Interviewer: How does a nanobody grip a site where aromatic rings and prolines lie among charged side chains? The target is an Activator of Hsp90 ATPase homologue 1/2-like C-terminal domain-containing protein.

Target sequence: MSHSANGSIERTAEGGLVRFDRLLAFSIEDVWAAITEPARLSDWWPPFTAEITVDLRVGGKLVFVWPDTDFPTFEFTITGLEVPRLLEHTHASPGAWMRWELESTPEGTRLLATYFIPNQNVEMAIERGDIVGLHHSLDRLEPALSGHPAPWDNDAFDEIRAGYAKVENA

Starting nanobody: EVQLQESGGGLVQAGGSLRLSCAASGSISFFDPMGWYRQAPGKQREVVAVIALDGSARYVDSVKGRFTISRDNAKNTVYLQMNSLKPEDTAVYYCNVRYFYDIKKQEWGKGTLVTVSS

Backbone model:
């Protein structure tokens, strides 16, 4: 199934580009709502309970507050927006960014997620699970779209991580 | 696996200052906050301060204005500047990293003793 495939990793002079290409049997409007509306986003992206706000405009903020942890607030700035097919925003690490691209298809929606990681952090992001975390979140997107959100599954996370490590060692 | 090593504990008079350091070996994600916790004799371990890689920090109310957490990302090291120390700050101070995506995982240092005498 396409939503279990590993992200492709391309090294550039500036860093790493990680891309996930997923085919979703849902309308572009449903997928767009899942990635932009706070209540929908909370069903699949975060590994913990999050209080989310979204100011959906260029310069607007995506804000995650973690009431059940000691974690500080996460805040990302929207840098690109073309409703309902393009969302781009900053990431927590300096210089990192995420881009979400949607294309309507006869069978539903094609989602291309791109994650840019600055040079010094690509190996660390794989090793510490940043890319693996995004992979697991994306695997949870389809259950959330079907109305059956799946909880964060640390055994699945470990299996995904092992899959990336095997490719690196081969 | 991350290993954490604390230093800087000791005996200090009330009103004095200490600076704790925690060096991490291994890789830490930008989402994986580091922090300081403490455990006084007969008490449960409690959070003191937590800091993310972007410098965002949280403090327990009892130390606000007296303690400052900071980090040097190049050295993978977290500091706790402890000013205006009180006898009730006496505890073993532990460094911690909490993994964001690997939600079952966290790492603790062995601790460093801080004793504040009156």
């Amino acid at each position: 199934m396409s939503h279990s495939a590993n992200g492709s990793i391309e090294r550039t002079a500036e860093g790493g580009l990680v891309r996930f290409d997923r085919l979703l049997a849902f309308s572009i409007e449903d997928v767009w709502a899942a990635i932009t509306e706070p209540a929908r986003l909370s069903d699949w992206w975060p590994p913990f309970t999050a209080e989310i706000t979204v100011d959906l405009r260029v310069g607007g903020k995506l804000v995650f507050v973690w009431p059940d942890t000691d974690f500080p607030t996460f805040e990302f700035t929207i840098t690109g927006l073309e409703v309902p097919r393009l969302l781009e925003h900053t990431h927590a690490s300096p210089g990192a960014w995420m881009r979400w691209e949607l294309e309507s298809t006869p069978e539903g929606t094609r989602l291309l997620a791109t994650y840019f990681i600055p040079n010094q952090n690509v190996e660390m992001a794989i090793e510490r699970g940043d890319i693996v975390g995004l992979h697991h979140s994306l695997d949870r997107l389809e259950p959330a779209l079907s109305g059956h959100p799946a909880p964060w599954d640390n055994d699945a996370f470990d299996e995904i991580r092992a899959g990336y490590a095997k490719v690196e060692n081969a | 696996e991350v290993q954490l090593q604390e230093s800087g504990g000791g005996l200090v008079q009330a009103g004095g200052s200490l600076r704790l350091s925690c060096a991490a070996s291994g890789s830490i994600s930008f989402f994986d906050p580091m922090g300081w916790y403490r455990q006084a004799p007969g008490k449960q371990r409690e959070v003191v301060a937590v800091i993310a890689l972007d410098g965002s920090a949280r403090y327990v109310d009892s130390v606000k204005g007296r303690f400052t957490i900071s980090r040097d990302n190049a050295k993978n090291t977290v500091y706790l500047q402890m000013n205006s120390l009180k006898p009730e700050d006496t505890a073993v101070y532990y460094c911690n990293v909490r993994y964001f995506y690997d939600i079952k995982k966290q790492e603790w240092g062995k601790g460093t003793l801080v004793t504040v005498s009156s």

Designer: It must cover greasy surfaces without stranding charges. Every structure here, and every verdict on binding, is computed rather than measured. Numbering is sequential along each chain. Mutated residues are the nanobody's, the residues they touch are the target's, and the reference is the best design so far.

Interviewer: What does Y99L/Y101F/D102E/I103H do in CDR3?

Designer: Tyr99 hydrogen-bonds to Arg128, Tyr101 lies against Trp152 and Phe157, Asp102 engages Asn154 and Arg161, and Ile103 touches Pro47, Phe48 and Trp152. Predicted affinity decreases. Phe101 keeps the ring's contacts, but the other three lose most of theirs, which probably explains the drop.

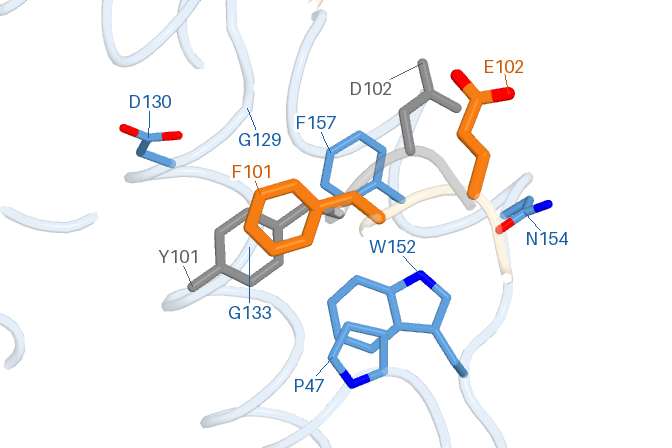
Y101F/D102E near Trp152, Asn154 and Phe157, with old side chains gray, new ones orange and target residues blue. Only one of the repeated predictions is pictured each time, with dashes for its possible hydrogen bonds; some don't hold up in repeat predictions, and the text doesn't count them.

Interviewer: And P33R/I103R?

Designer: Pro33 in CDR1 rests on Phe71 and Pro72, and Ile103 on the patch around Phe48. The predicted effect is strongly negative, leaving the starting design as reference. No reliable complex emerges, so I can only suspect that two long cations suit these nonpolar surfaces poorly.

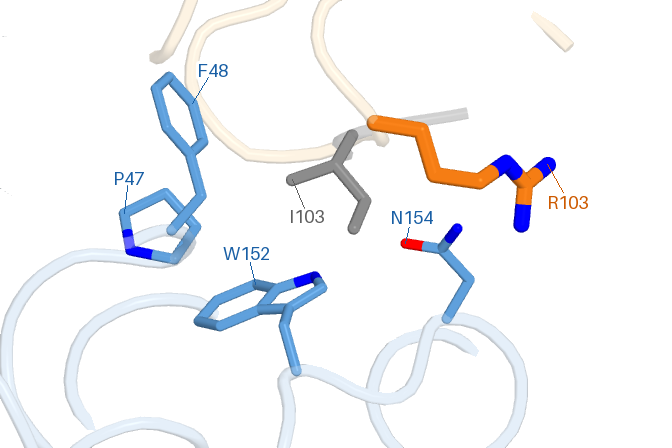
I103R with Pro47, Phe48, Trp152 and Asn154.

Interviewer: What about P33L/D54Y/F100L/K104M?

Designer: Pro33 sits as before, Asp54 in CDR2 grazes Ala92, Phe100 nestles among Trp45, Pro47, Phe48, Trp66, Phe71 and Phe74, and Lys104 touches Asn154. Computed binding goes down. Leu33 adds Asp70 and Tyr54 reaches Ser93 and Pro94, but Met104 disengages and Leu100 loses Trp45 and Phe74. Leucine may underfill that aromatic pocket.

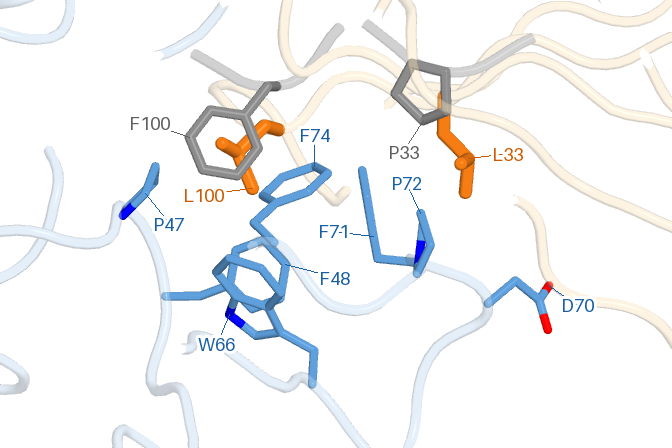
F100L/P33L with Phe48, Trp66, Phe71 and Phe74.

Interviewer: How does P33L/D54N fare?

Designer: It replaces the same proline on Phe71 and Pro72 and the aspartate beside Ala92. The pair is predicted to improve binding and becomes the reference. Leu33 spans Asp70 through Pro72, while Asn54 hydrogen-bonds to Ala92's backbone, which an amide can do as a donor. Either could be responsible.

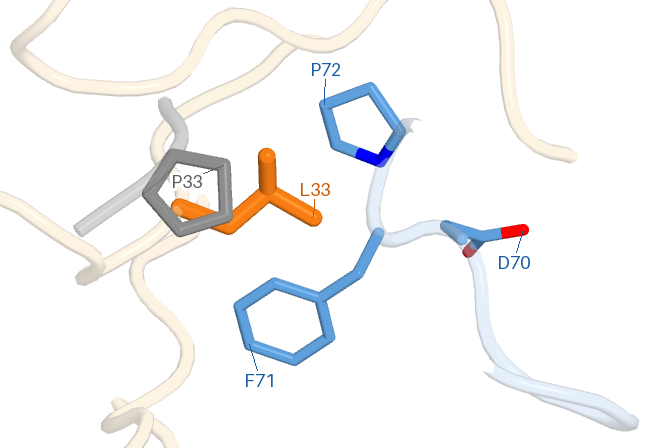
P33L beside Asp70, Phe71 and Pro72.

Interviewer: Take F31S/R58N/Y99R/I103L.

Designer: Phe31 contacts Phe74, His91 and Ala92, and Arg58 pairs with Asp70. Tyr99 now just brushes Phe71, while Ile103 touches Phe48 and Phe71. This mutant is expected to be a weaker binder. Arg99 and Leu103 change little locally, so the likelier costs are Ser31's sparse packing and the salt bridge lost as Asn58 settles on Pro72.

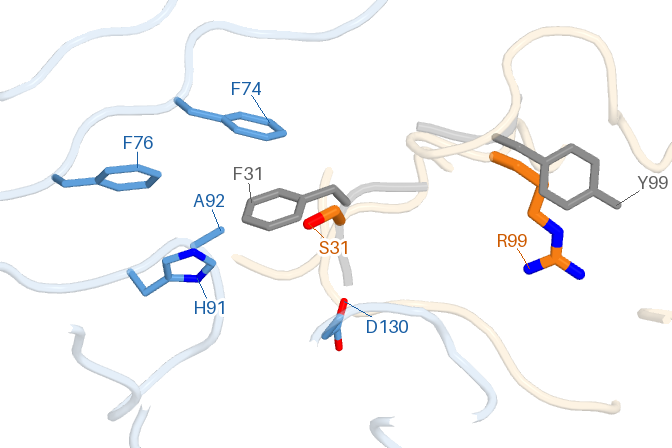
F31S/Y99R with Phe74, Phe76, His91 and Ala92.

Interviewer: And L33R/L53D?

Designer: Leu33 covers Asp70 through Pro72, and Leu53 leans on Met124. The predicted effect is negative. Arg33 forms a salt bridge with Asp70 but gives up Pro72, and Asp53 leaves Met124. The new ion pair apparently cannot repay the lost nonpolar contact.

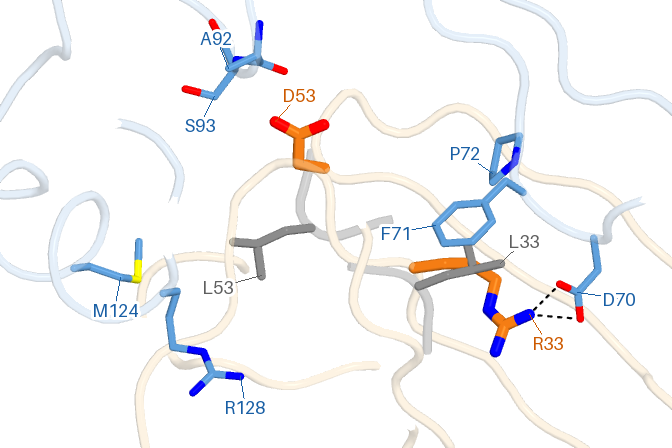
L33R/L53D with Asp70, Phe71, Pro72 and Met124.

Interviewer: What happens with Y99F/F100A?

Designer: Tyr99 only skims Phe71, whereas Phe100 occupies the pocket around Phe48 and Trp66. Predicted affinity decreases sharply, with no dependable pose to inspect. Emptying that pocket seems a likelier cause than removing a peripheral hydroxyl.

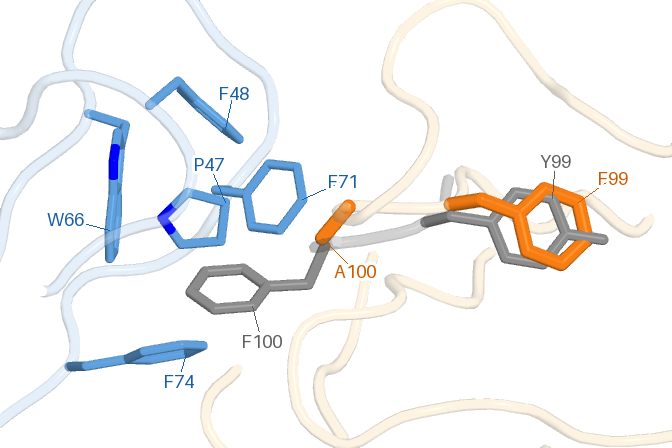
F100A/Y99F with Phe48, Trp66, Phe71 and Phe74.

Interviewer: And S27N/L53F?

Designer: Ser27 makes glancing contact with Glu127 and Arg128, and Leu53 rests on Met124. Computed binding goes up substantially, making this the reference. Asn27 reaches Arg161, and Phe53 lies against Pro72, Phe74 and Ala92. A broad ring plausibly covers that surface better, though neither mutation is tried alone.

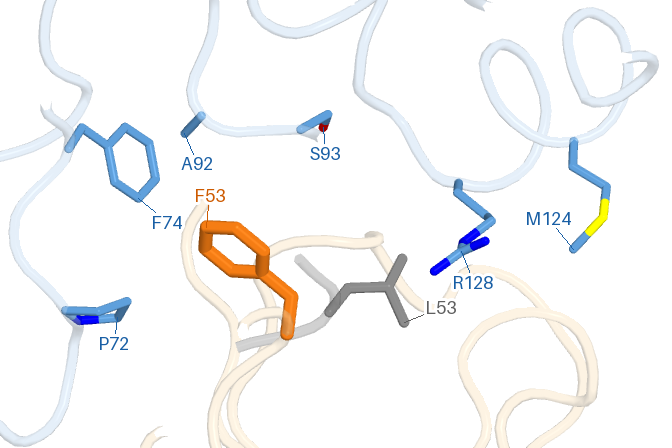
L53F with Pro72, Phe74, Ala92 and Met124.

Interviewer: F30Y/F31Y adds two hydroxyls. What follows?

Designer: Phe30 touches Ser93 and Pro94, and Phe31 touches Phe74, His91 and Asp130. The change is predicted to impair binding. The nanobody shifts, putting Tyr30 on Met124 and Glu127 and leaving Tyr31 hardly engaged. The original sites may lack room or partners for hydroxyls.

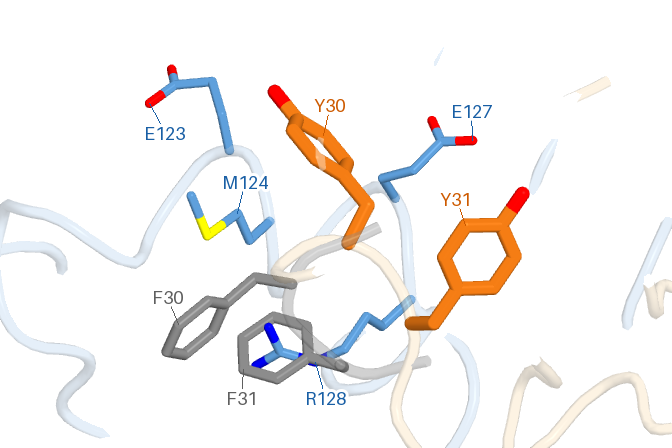
F30Y/F31Y near Met124, Glu127 and Arg128, with the old binder laid onto the new pose.

Interviewer: What about I28D/S29D/F31D/Y101K?

Designer: Ile28 and Ser29 brush Arg128, Phe31 lies by Phe74 and His91, and Tyr101 contacts Pro47, Gly133, Trp152 and Phe157. The mutant is expected to be a much weaker binder. The pose moves. Asp28 grazes the surface, Asp29 bonds to Arg128 through its backbone, Asp31 detaches, and Lys101 holds only Trp152 and Asn154. Trading two packed rings for charges probably costs most.

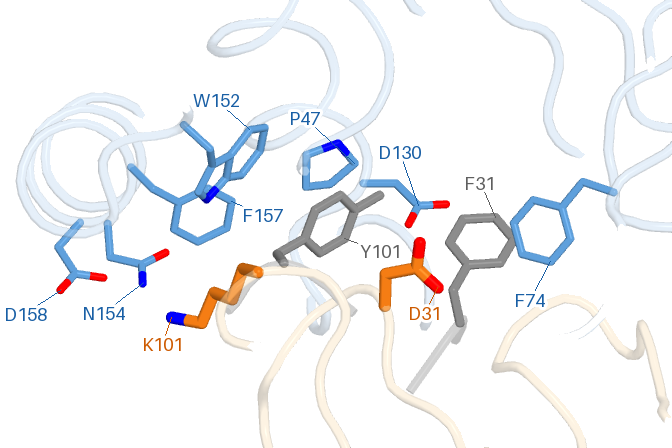
Y101K/F31D with Phe74, Trp152, Asn154 and Phe157.

Interviewer: And F30T/F31A?

Designer: These remove the rings on Ser93 and Pro94 and on Phe74 and His91. Computed binding goes down. In a displaced pose, Thr30 meets Glu127 and Ala31 has no lasting partner. This suggests the two rings help seat CDR1.

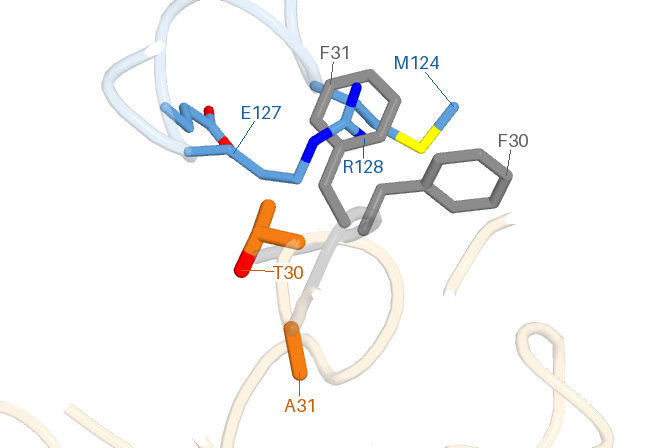
F30T/F31A near Met124, Glu127 and Arg128, with the old binder superposed on the new pose.

Interviewer: How about A52L/R58K/R98K/K104D?

Designer: Ala52 touches Pro72, Arg58 pairs with Asp70, Arg98 skims Phe71, and Lys104 has no regular contact. Predicted affinity increases, and all four carry into the reference. The pose adjusts, with Leu52 on Pro72 and Phe74, Lys98 on Phe71, and Asp104 still free. Lys58 lies along Asp70 and Pro72 and hydrogen-bonds to Phe71's backbone. A closer fit around this loop may explain the gain.

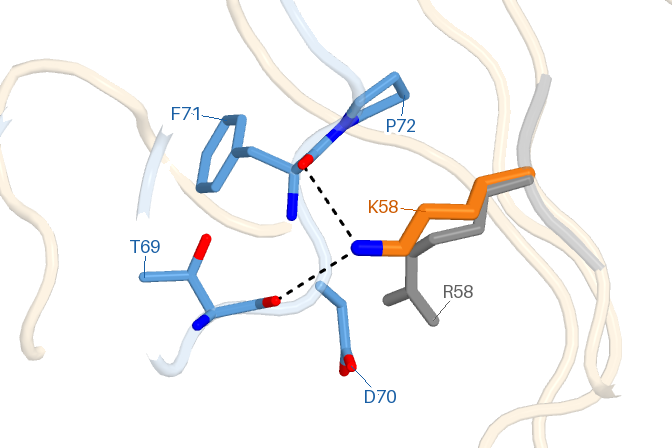
R58K beside Asp70, Phe71 and Pro72, with the old binder laid onto the new pose.

Interviewer: Consider F31K/V50S/F53L/Y99W.

Designer: Phe31 now contacts Trp45, Phe74, Phe76, His91 and Ala92, and Val50 touches Pro72. Phe53 has moved to Ser93, Asn121 and Met124, while Tyr99 is unengaged. The predicted effect is negative. Ser50 bonds to Asp70's backbone and Trp99 finds Arg128, but Lys31 keeps only Phe74 and His91, and Leu53 scarcely reaches Met124. The lost packing presumably outweighs the additions.

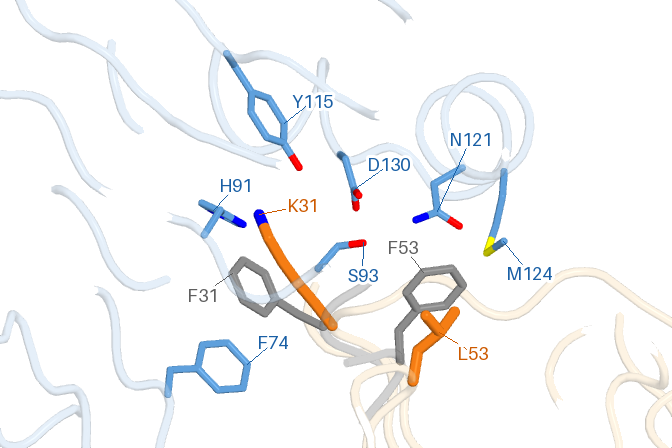
F31K/F53L with Phe74, His91, Asn121 and Met124.

Interviewer: And F30Y/D32N/K98R/I103A?

Designer: Phe30 sits among Ala92, Ser93, Asn121, Met124, Ala125 and Asp130. Asp32 has no stable partner, Lys98 touches Phe71, and Ile103 touches Phe48 and Phe71. Computed binding falls steeply. Arg98 gains a salt bridge with Asp70 and Asn32 stays free, but Tyr30 retains only Ala92 and Asp130, and Ala103 loses Phe71. Again, thinner packing probably dominates.

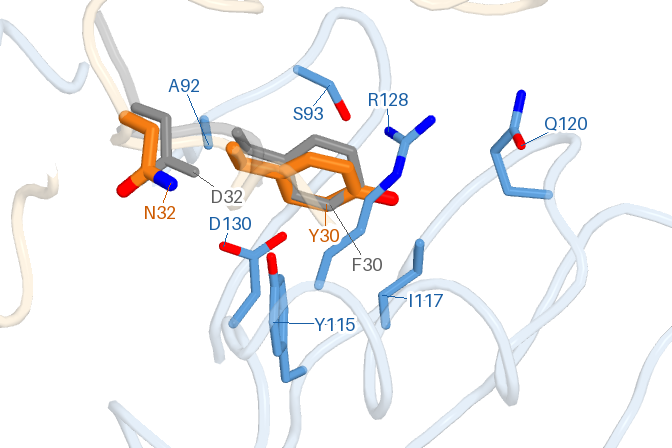
F30Y/D32N with Ala92, Ser93, Arg128 and Asp130.

Interviewer: What does N27D/I28D/S29W/V50Q do?

Designer: Asn27 rests on Arg128, Ile28 and Ser29 graze it, and Val50 touches Pro72. It is predicted to impair binding severely. Gln50 hydrogen-bonds to Asp70, but Asp27 and Trp29 hold nothing and Asp28 merely brushes Arg161. The pose shifts and the nanobody's Phe30 leaves its niche, a likely cost that no single mutation clearly explains.

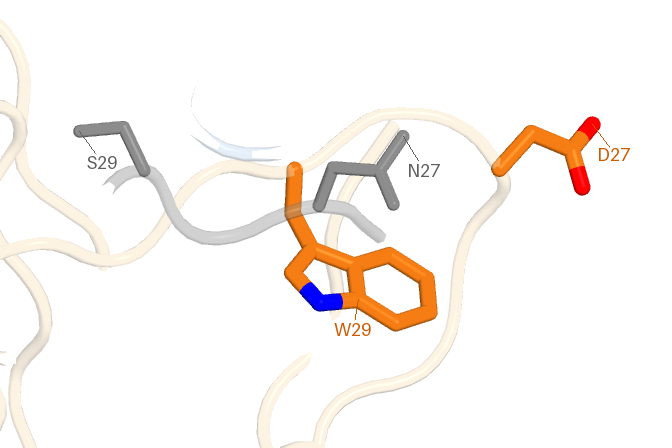
S29W/N27D with the old binder laid onto the new pose and no target residue close enough to draw.

Interviewer: And I28V/F30Y/F31I/K58H?

Designer: Ile28 skims Met124 and Arg128, Phe30 and Phe31 occupy their niches on either side of Ala92, and Lys58 follows Asp70 through Pro72. Predicted affinity decreases greatly. As the pose moves, Val28 and Ile31 lose contact, Tyr30 slides to Glu127 and Arg128, and His58 only grazes Pro72. Unseating both CDR1 rings is the probable reason.

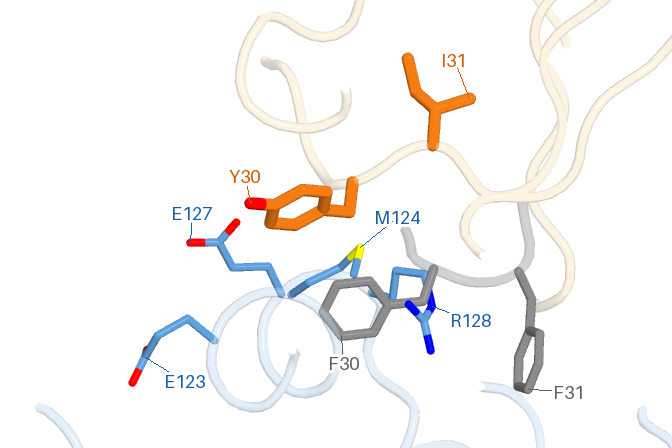
F30Y/F31I near Met124, Glu127 and Arg128, with the old binder superposed on the new pose.

Interviewer: Which design comes out best?

Designer: The one carrying S27N/P33L/A52L/L53F/D54N/R58K/R98K/K104D. It has a confidently modelled interface and is expected to be a much stronger binder than the start.

Its sequence: EVQLQESGGGLVQAGGSLRLSCAASGNISFFDLMGWYRQAPGKQREVVAVILFNGSAKYVDSVKGRFTISRDNAKNTVYLQMNSLKPEDTAVYYCNVKYFYDIDKQEWGKGTLVTVSS

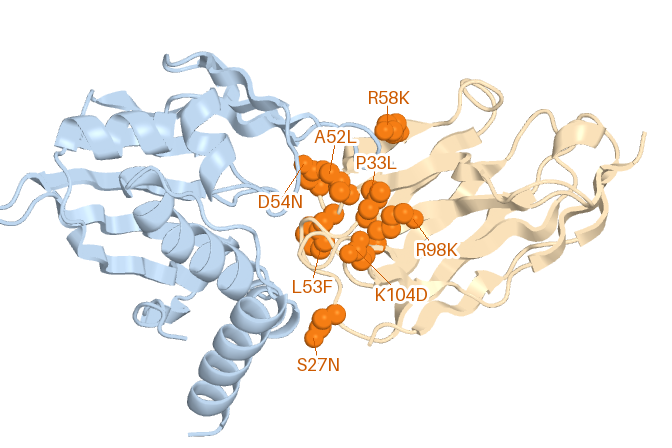
The final complex, target pale blue and binder pale orange, with side chains that differ from the start as orange spheres.

Interviewer: So what does this target want?

Designer: The predictions favor aromatic anchors on the nanobody: Phe30 against the target's Ala92 and Met124, Phe31 by Phe74 and His91, Phe53 near Met124, Phe100 in the Phe48 and Trp66 pocket, and Tyr101 against Trp152 and Phe157. Around the target's Asp70 to Phe74 stretch, they favor the nanobody's nonpolar Leu33, Val50, Leu52 and Ile103, with Lys58 and Lys98 alongside and framework Tyr37 hydrogen-bonding to Asp70. The nanobody's Asp102 adds a hydrogen bond to Asn154.

They disfavor shrinking or charging the anchors, tyrosine at position 30, clustered aspartates in CDR1, and sacrificing packing for a salt bridge to Asp70. Because mutations always come in groups, each single-position preference remains an inference.